# Designing a minibinder for a Photobacterium YceI-like protein

A site built mostly from β-strands poses a mixed chemical problem: a binder must cover nonpolar side chains while compensating the charged and polar groups that it separates from water. Here that site belongs to a lipid/polyisoprenoid-binding YceI-like domain-containing protein from Photobacterium, and the binder is an 80-residue miniprotein.

Target sequence: MRNLKTLLVAMAFVQAPFASADWMLDNDQSLINFLSIKNASVIETHHFKQLEGTLSDKGKAHVVISLASVATNIDIRDERMRSMLFNTDLFPSALLNADLDLEALETLEIGQTKAVPVQFTLELHGQEQQLETQLQVTKLEGGDILASTLQPVVIDAAKFKLNEGVEALRKVAKLDTIVQSVPVNVQLYFNNSDVAIANEK

Starting binder: SNYYTEEEIKEFNERFDDLIEFILDLAIEKGDGAVIVTKKGKGGSARMAVRIEKKNGEVEEYFPKFTSVEDIDEFKEFLQ

Co-folded model of the target and the binder:
């Protein structure tokens, strides 16, 4: 019996999956913004400062948006969005889960760009919706991946039970209207990274 | 992290690799699933994305950044 070889084989077997490569979101090169359209014609762009996420070699994208990180360049408005709109004490994050076309990812060469349709699930304010958009996906030097929306994602506030919060913000700001259909632009920069997986349960 | 010597960078990288194994072992011990995505920087820094699926289906996610061995030790303590 080779007890030392058995131990070494077990350790090597456990570590073999560590060589798989995935991607990790780079917050500083990524952007999620949304457009607030008030009084029918005044457009302001707001964003979230804190994004985290991963992209797997199976094409699974997972993005966590800190809703408390909302930035409108007006401190009291940021505060009102946290408390009156997103209710970040109860719902601290929005979660985005997407299945990217695995074939497109596998065939994407450095410097190559492809436009791909994507279906994704958005969890926001305790609600979940399936949405669709079209992404431009580029493989960069070092194997990094950049994914950008070719078409804005339009969020219906009522489907996330955010319509009352938008109305409350309108009243506080003494505006005539705030549009309840919210265009969202997404740019996600993924750094080529290493992955390790605990064998399940 | 501002590790200036090759020895300090080597120690950081070894302690970071030990952290990865610690998280995987802890998940296995609890019957949880875990996925860990890592990126080492130059000069003794690293980032990690950890997704832990608990037995009951709850998910925990952490995105720690490490610029020192102390950051590694703090995250280890947090997980315990």

All structures and changes in binding come from computation, not experiment. Each variant is made from, and compared with, the working design, meaning the best one so far. Substitutions are always in the binder, and target residues are marked as such.

## Variant 1

Q: What follows from I28→Q in helix 1, D32→K in a loop and V35→H in strand 1?

A: Predicted binding is much weaker. Originally, I28 grazes target N199, D32 target N199 and K201, and V35 target I197. The variant cannot be placed reliably, so a cost from losing two nonpolar side chains is only an inference.

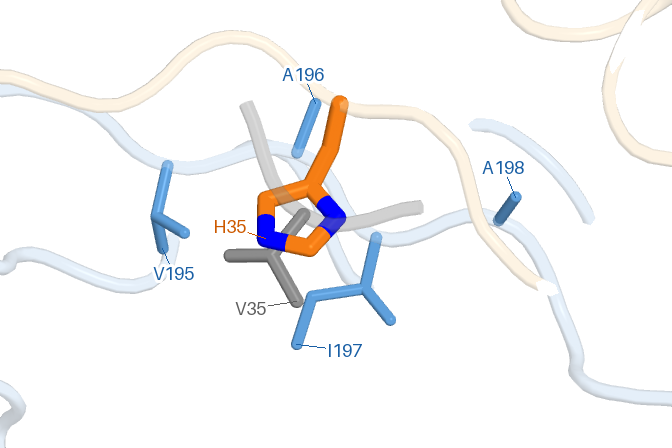
V35→H overlaid on the earlier pose, with the old side chain gray, the new one orange and target V195 to A198 blue. These views use one predicted model apiece and draw its polar contacts as dashes; a bond that most other predictions lack is treated as absent in the text.

## Variant 2

Q: How do L24→A in helix 1, V37→F in strand 1 and K65→L in a loop fare?

A: The modelled interface deteriorates sharply, leaving no dependable pose. L24 normally rests against target I197, V37 against target D22 and M24, and K65 brushes target E52. Alanine may leave a gap, while phenylalanine may crowd its neighbours.

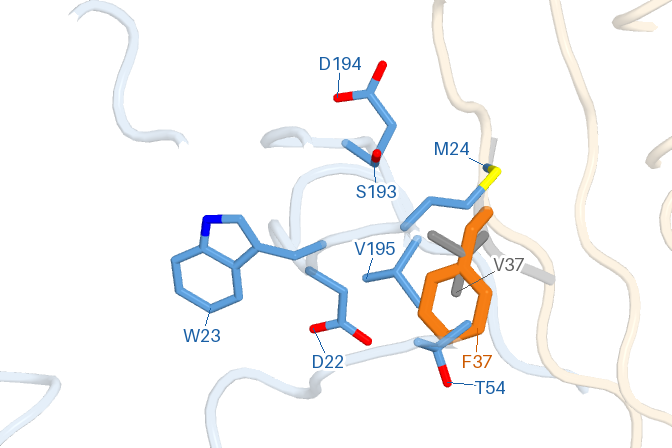
V37→F on the earlier pose, near target D22, M24 and V195.

## Variant 3

Q: What about A34→F and T38→H in strand 1, with R47→W in strand 2?

A: Computed binding goes down steeply, and the binder's position becomes uncertain. R47 ordinarily lies against target M24 and hydrogen-bonds to target N191 and the L25 backbone, a combination tryptophan probably cannot reproduce. Added bulk could also disturb T38's backbone bond to target D194, or A34's light contact with target I197 and A198.

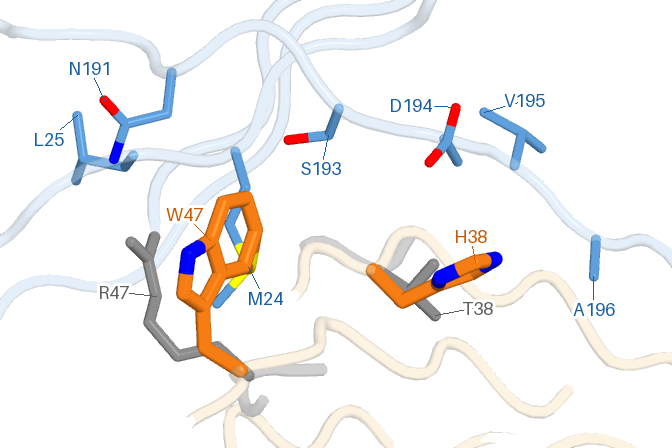
T38→H and R47→W with target M24, L25, N191 and D194.

## Variant 4

Q: What happens with L24→F, V37→Y and, in strand 2, A49→M?

A: The variant is predicted to bind far more weakly. All three side chains grow, and both V37 and A49 already touch target M24, the latter only lightly. Crowding is plausible, though no trustworthy pose confirms it.

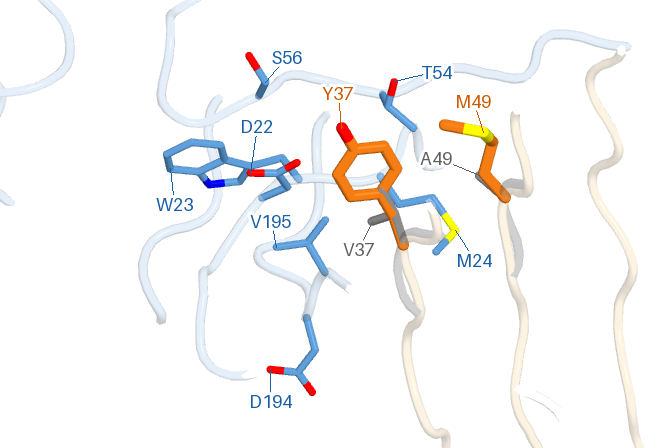
V37→Y and A49→M on the earlier pose, near target D22, M24 and T54.

## Variant 5

Q: How does R51→S in strand 2 combine with the loop substitutions G31→Y and F63→N?

A: The set is predicted to be highly damaging, with no clear placement. In the working design, F63 covers target E52, G53 and V64, R51 hydrogen-bonds to target H62, and G31 skims target K201. Asparagine lacks phenylalanine's broad nonpolar face, and serine probably lacks arginine's reach.

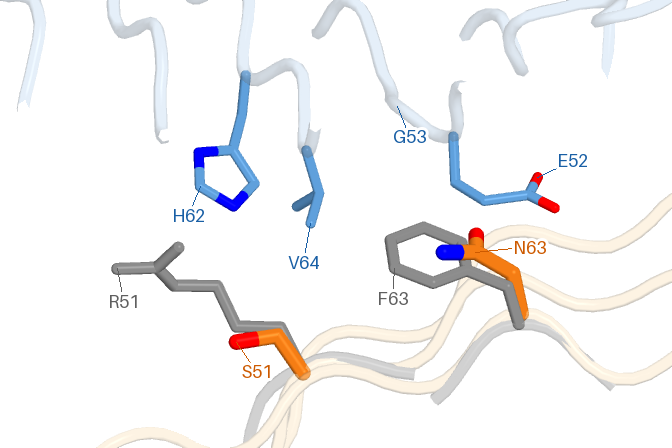
F63→N and R51→S on the earlier pose, with target E52, G53, H62 and V64.

## Variant 6

Q: What comes of D32→Y together with I36→D and V37→L in strand 1?

A: Predicted binding is far weaker, and the new contacts are unresolved. I36 sits loosely beside target V195 and A196, nonpolar company that may suit aspartate poorly. The larger residues at 32 and 37 could also contribute.

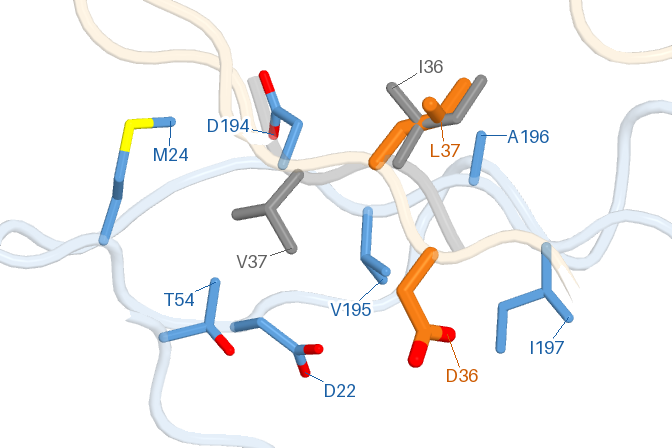
V37→L and I36→D on the earlier pose, near target M24, V195 and A196.

## Variant 7

Q: What do V35→L, K54→H and E61→I, in strands 1, 2 and 3 respectively, do?

A: Computed binding goes down, and no reliable pose emerges. Isoleucine has no side-chain group to replace E61's hydrogen bond to target H62. That may matter, but the changes at V35, beside target I197, and K54, whose backbone bonds to target K201, cannot be separated from it.

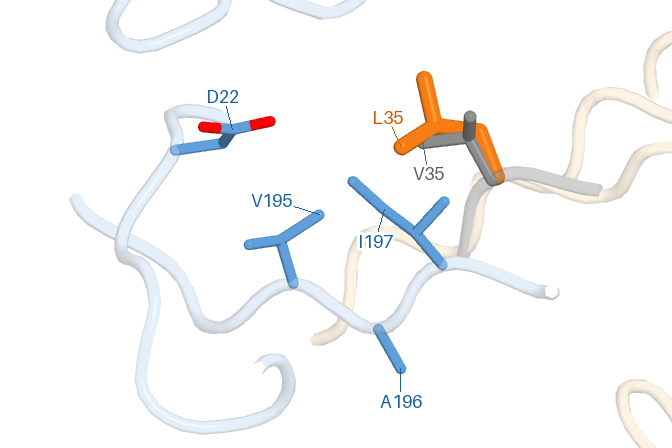
V35→L on the earlier pose, beside target D22 and V195 to I197.

## Variant 8

Q: How does the binder respond to D32→K plus A34→V and K39→M in strand 1?

A: It is predicted to bind much more weakly, without a settled position. K39 donates a hydrogen bond to the backbone of target N192, which methionine's side chain cannot do. Reversing the charge at 32 might also repel target K201.

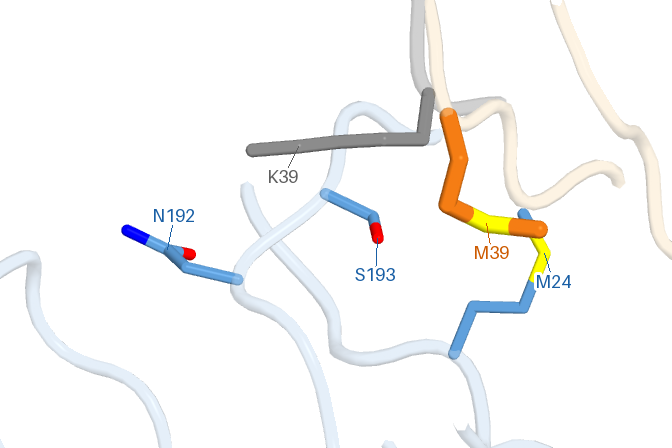
K39→M on the earlier pose, with target M24, N192 and S193.

## Variant 9

Q: What is the effect of A34→I, V37→Y and K54→S?

A: The modelled interface deteriorates greatly. Isoleucine adds bulk near target I197 and A198, as tyrosine does near target D22 and M24. Strand 1 may no longer lie close enough, although the pose is too uncertain to tell.

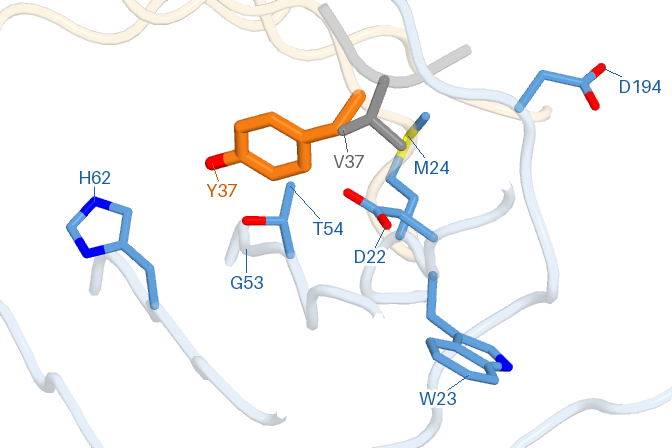
V37→Y on the earlier pose, near target D22, M24 and T54.

## Variant 10

Q: Where do L24→Y and I28→V in helix 1, with K54→N, lead?

A: Computed binding drops a long way, and the arrangement is undetermined. Tyrosine may fit against target I197 less well than leucine, while valine shortens a side chain that only just reaches target N199.

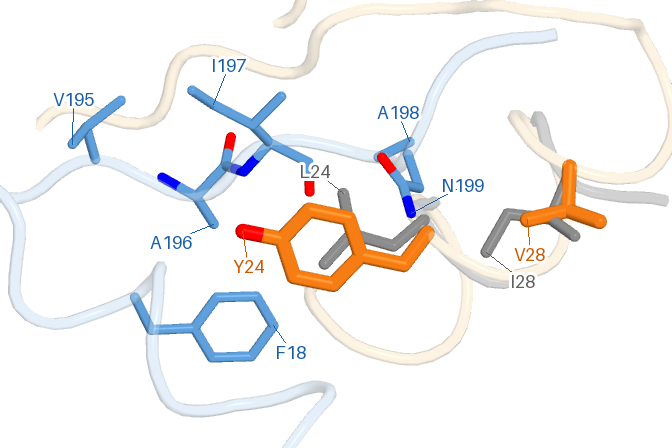
L24→Y and I28→V on the earlier pose, beside target V195 to N199.

## Variant 11

Q: What if V35→F and F63→H accompany E53→Q in strand 2?

A: This is predicted to be severely damaging, and no credible pose results. Possible causes include extra bulk beside target I197, a smaller, more polar ring over target G53 and V64, and a lost negative charge near target K201. The starting binder remains the working design.

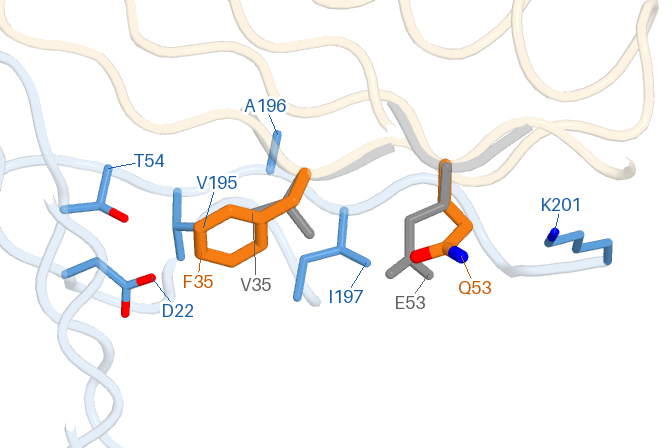
V35→F and E53→Q on the earlier pose, near target I197 and K201.

## Variant 12

Q: How do I36→V, K39→R and K54→R turn out?

A: Predicted binding is much stronger, and all three enter the working design. The pose shifts, and V36 forms a backbone-to-backbone hydrogen bond with target A196, which I36 only brushes. R39 keeps the bond to the backbone of target N192 and also leans on target N191.

R54 has no steady contact, so the former bond to target K201 appears dispensable. Closer strand pairing and arginine's broader surface may explain the gain, but no substitution is tested alone.

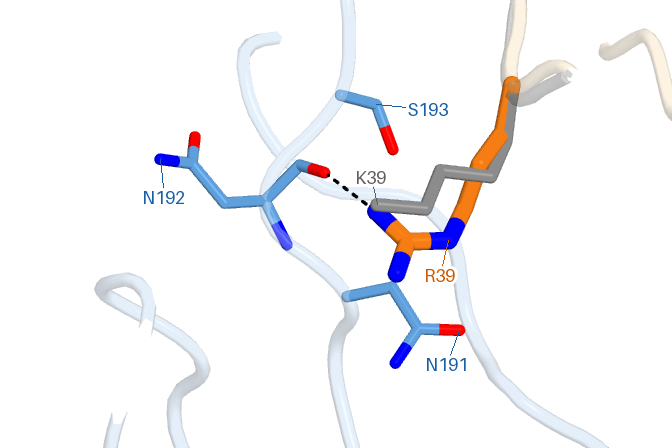
K39→R with target N191, N192 and S193, the old binder overlaid on the new pose.

## Variant 13

Q: What results from G33→S and V37→N in strand 1, with G44→V in a loop?

A: The modelled interface improves, and all three are carried forward. Where G33 hardly meets the target, S33 nestles against target N199 and K201. Position 37 keeps target M24 but trades target T54, its other partner in the shifted pose, for V195. Compact, polar asparagine may suit this partly polar patch, though its share of the gain is unknown. Position 44 makes no lasting contact before or after.

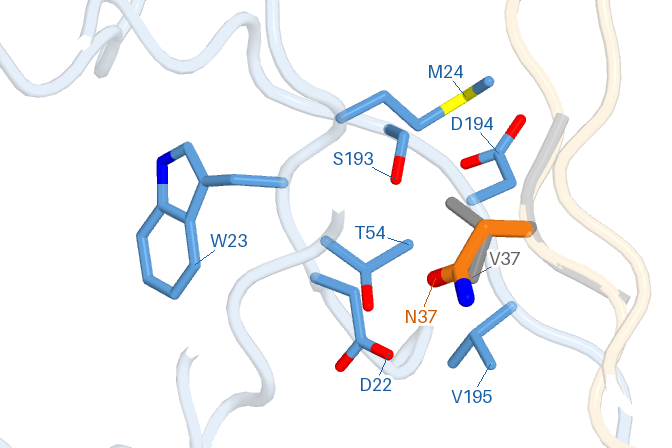
V37→N among target D22, M24, T54 and V195.

## Variant 14

Q: What do V36→W, R39→E and K65→N bring?

A: The variant is predicted to bind far more weakly and cannot be positioned with confidence. Tryptophan may disrupt V36's backbone pairing with target A196. Glutamate's side chain cannot donate R39's hydrogen bond to target N192, and neutral asparagine cannot keep the salt bridge that K65 now makes with target E52.

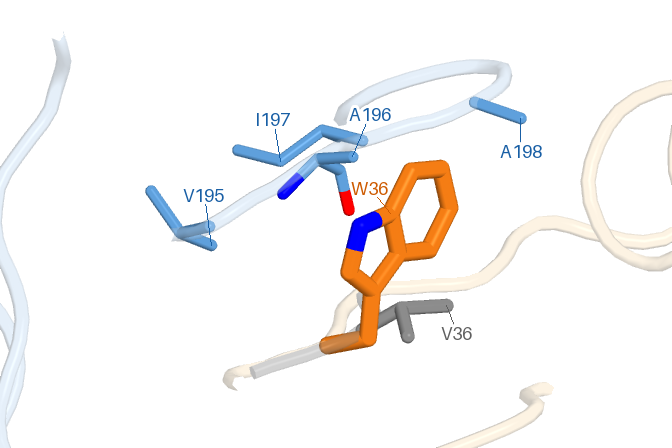
V36→W on the earlier pose, beside target V195 to A198.

## Variant 15

Q: How does T38→Q fare alongside M48→F and R51→Q in strand 2?

A: Computed binding goes down sharply, so the working design stands. Q38 retains the backbone bond to target D194, position 48 still grazes target M24, and position 51 moves its faint contact from target H62 to T54. Elsewhere, D32 and S33 lose contacts with target N199, while S33 gains a hydrogen bond to the backbone of target E200. These modest differences do not readily explain so large a loss.

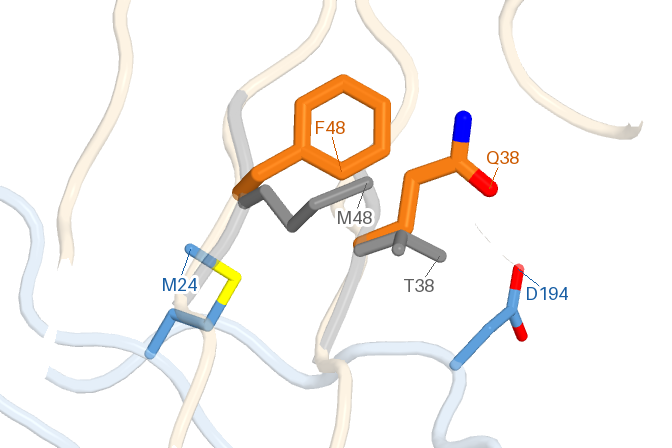
T38→Q and M48→F with target M24 and D194, the old binder overlaid on the new pose.

## What this target wants

The best design is variant 13, which carries G33→S, I36→V, V37→N, K39→R, G44→V and K54→R and is predicted to bind far more tightly than the start.

Final binder: SNYYTEEEIKEFNERFDDLIEFILDLAIEKGDSAVVNTRKGKGVSARMAVRIERKNGEVEEYFPKFTSVEDIDEFKEFLQ

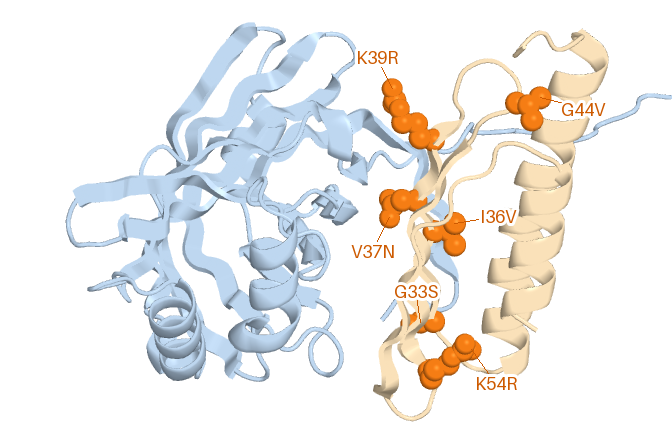
The final complex, with the target pale blue, the binder pale orange and side chains that differ from the start as orange spheres.

The predictions favor a binder strand paired with the target's own, with the backbones of A34, V36 and T38 bonded to target A198, A196 and D194. Compact side chains suit positions 33 to 38, while aliphatic L24, I28 and V35 cover target A196 to A198.

Around that strand, the models favor long hydrogen-bond donors at 39 and 47 for target N191, N192 and L25, an acceptor at 61 for target H62, and a nonpolar ring at 63 over target G53 and V64. E53 and K65 supply opposite charges for target K201 and E52.

The predictions argue against bulky rings along strand 1, an acid at 36 or 39, and removal of those flanking contacts. Because every variant combines substitutions, each preference remains an inference.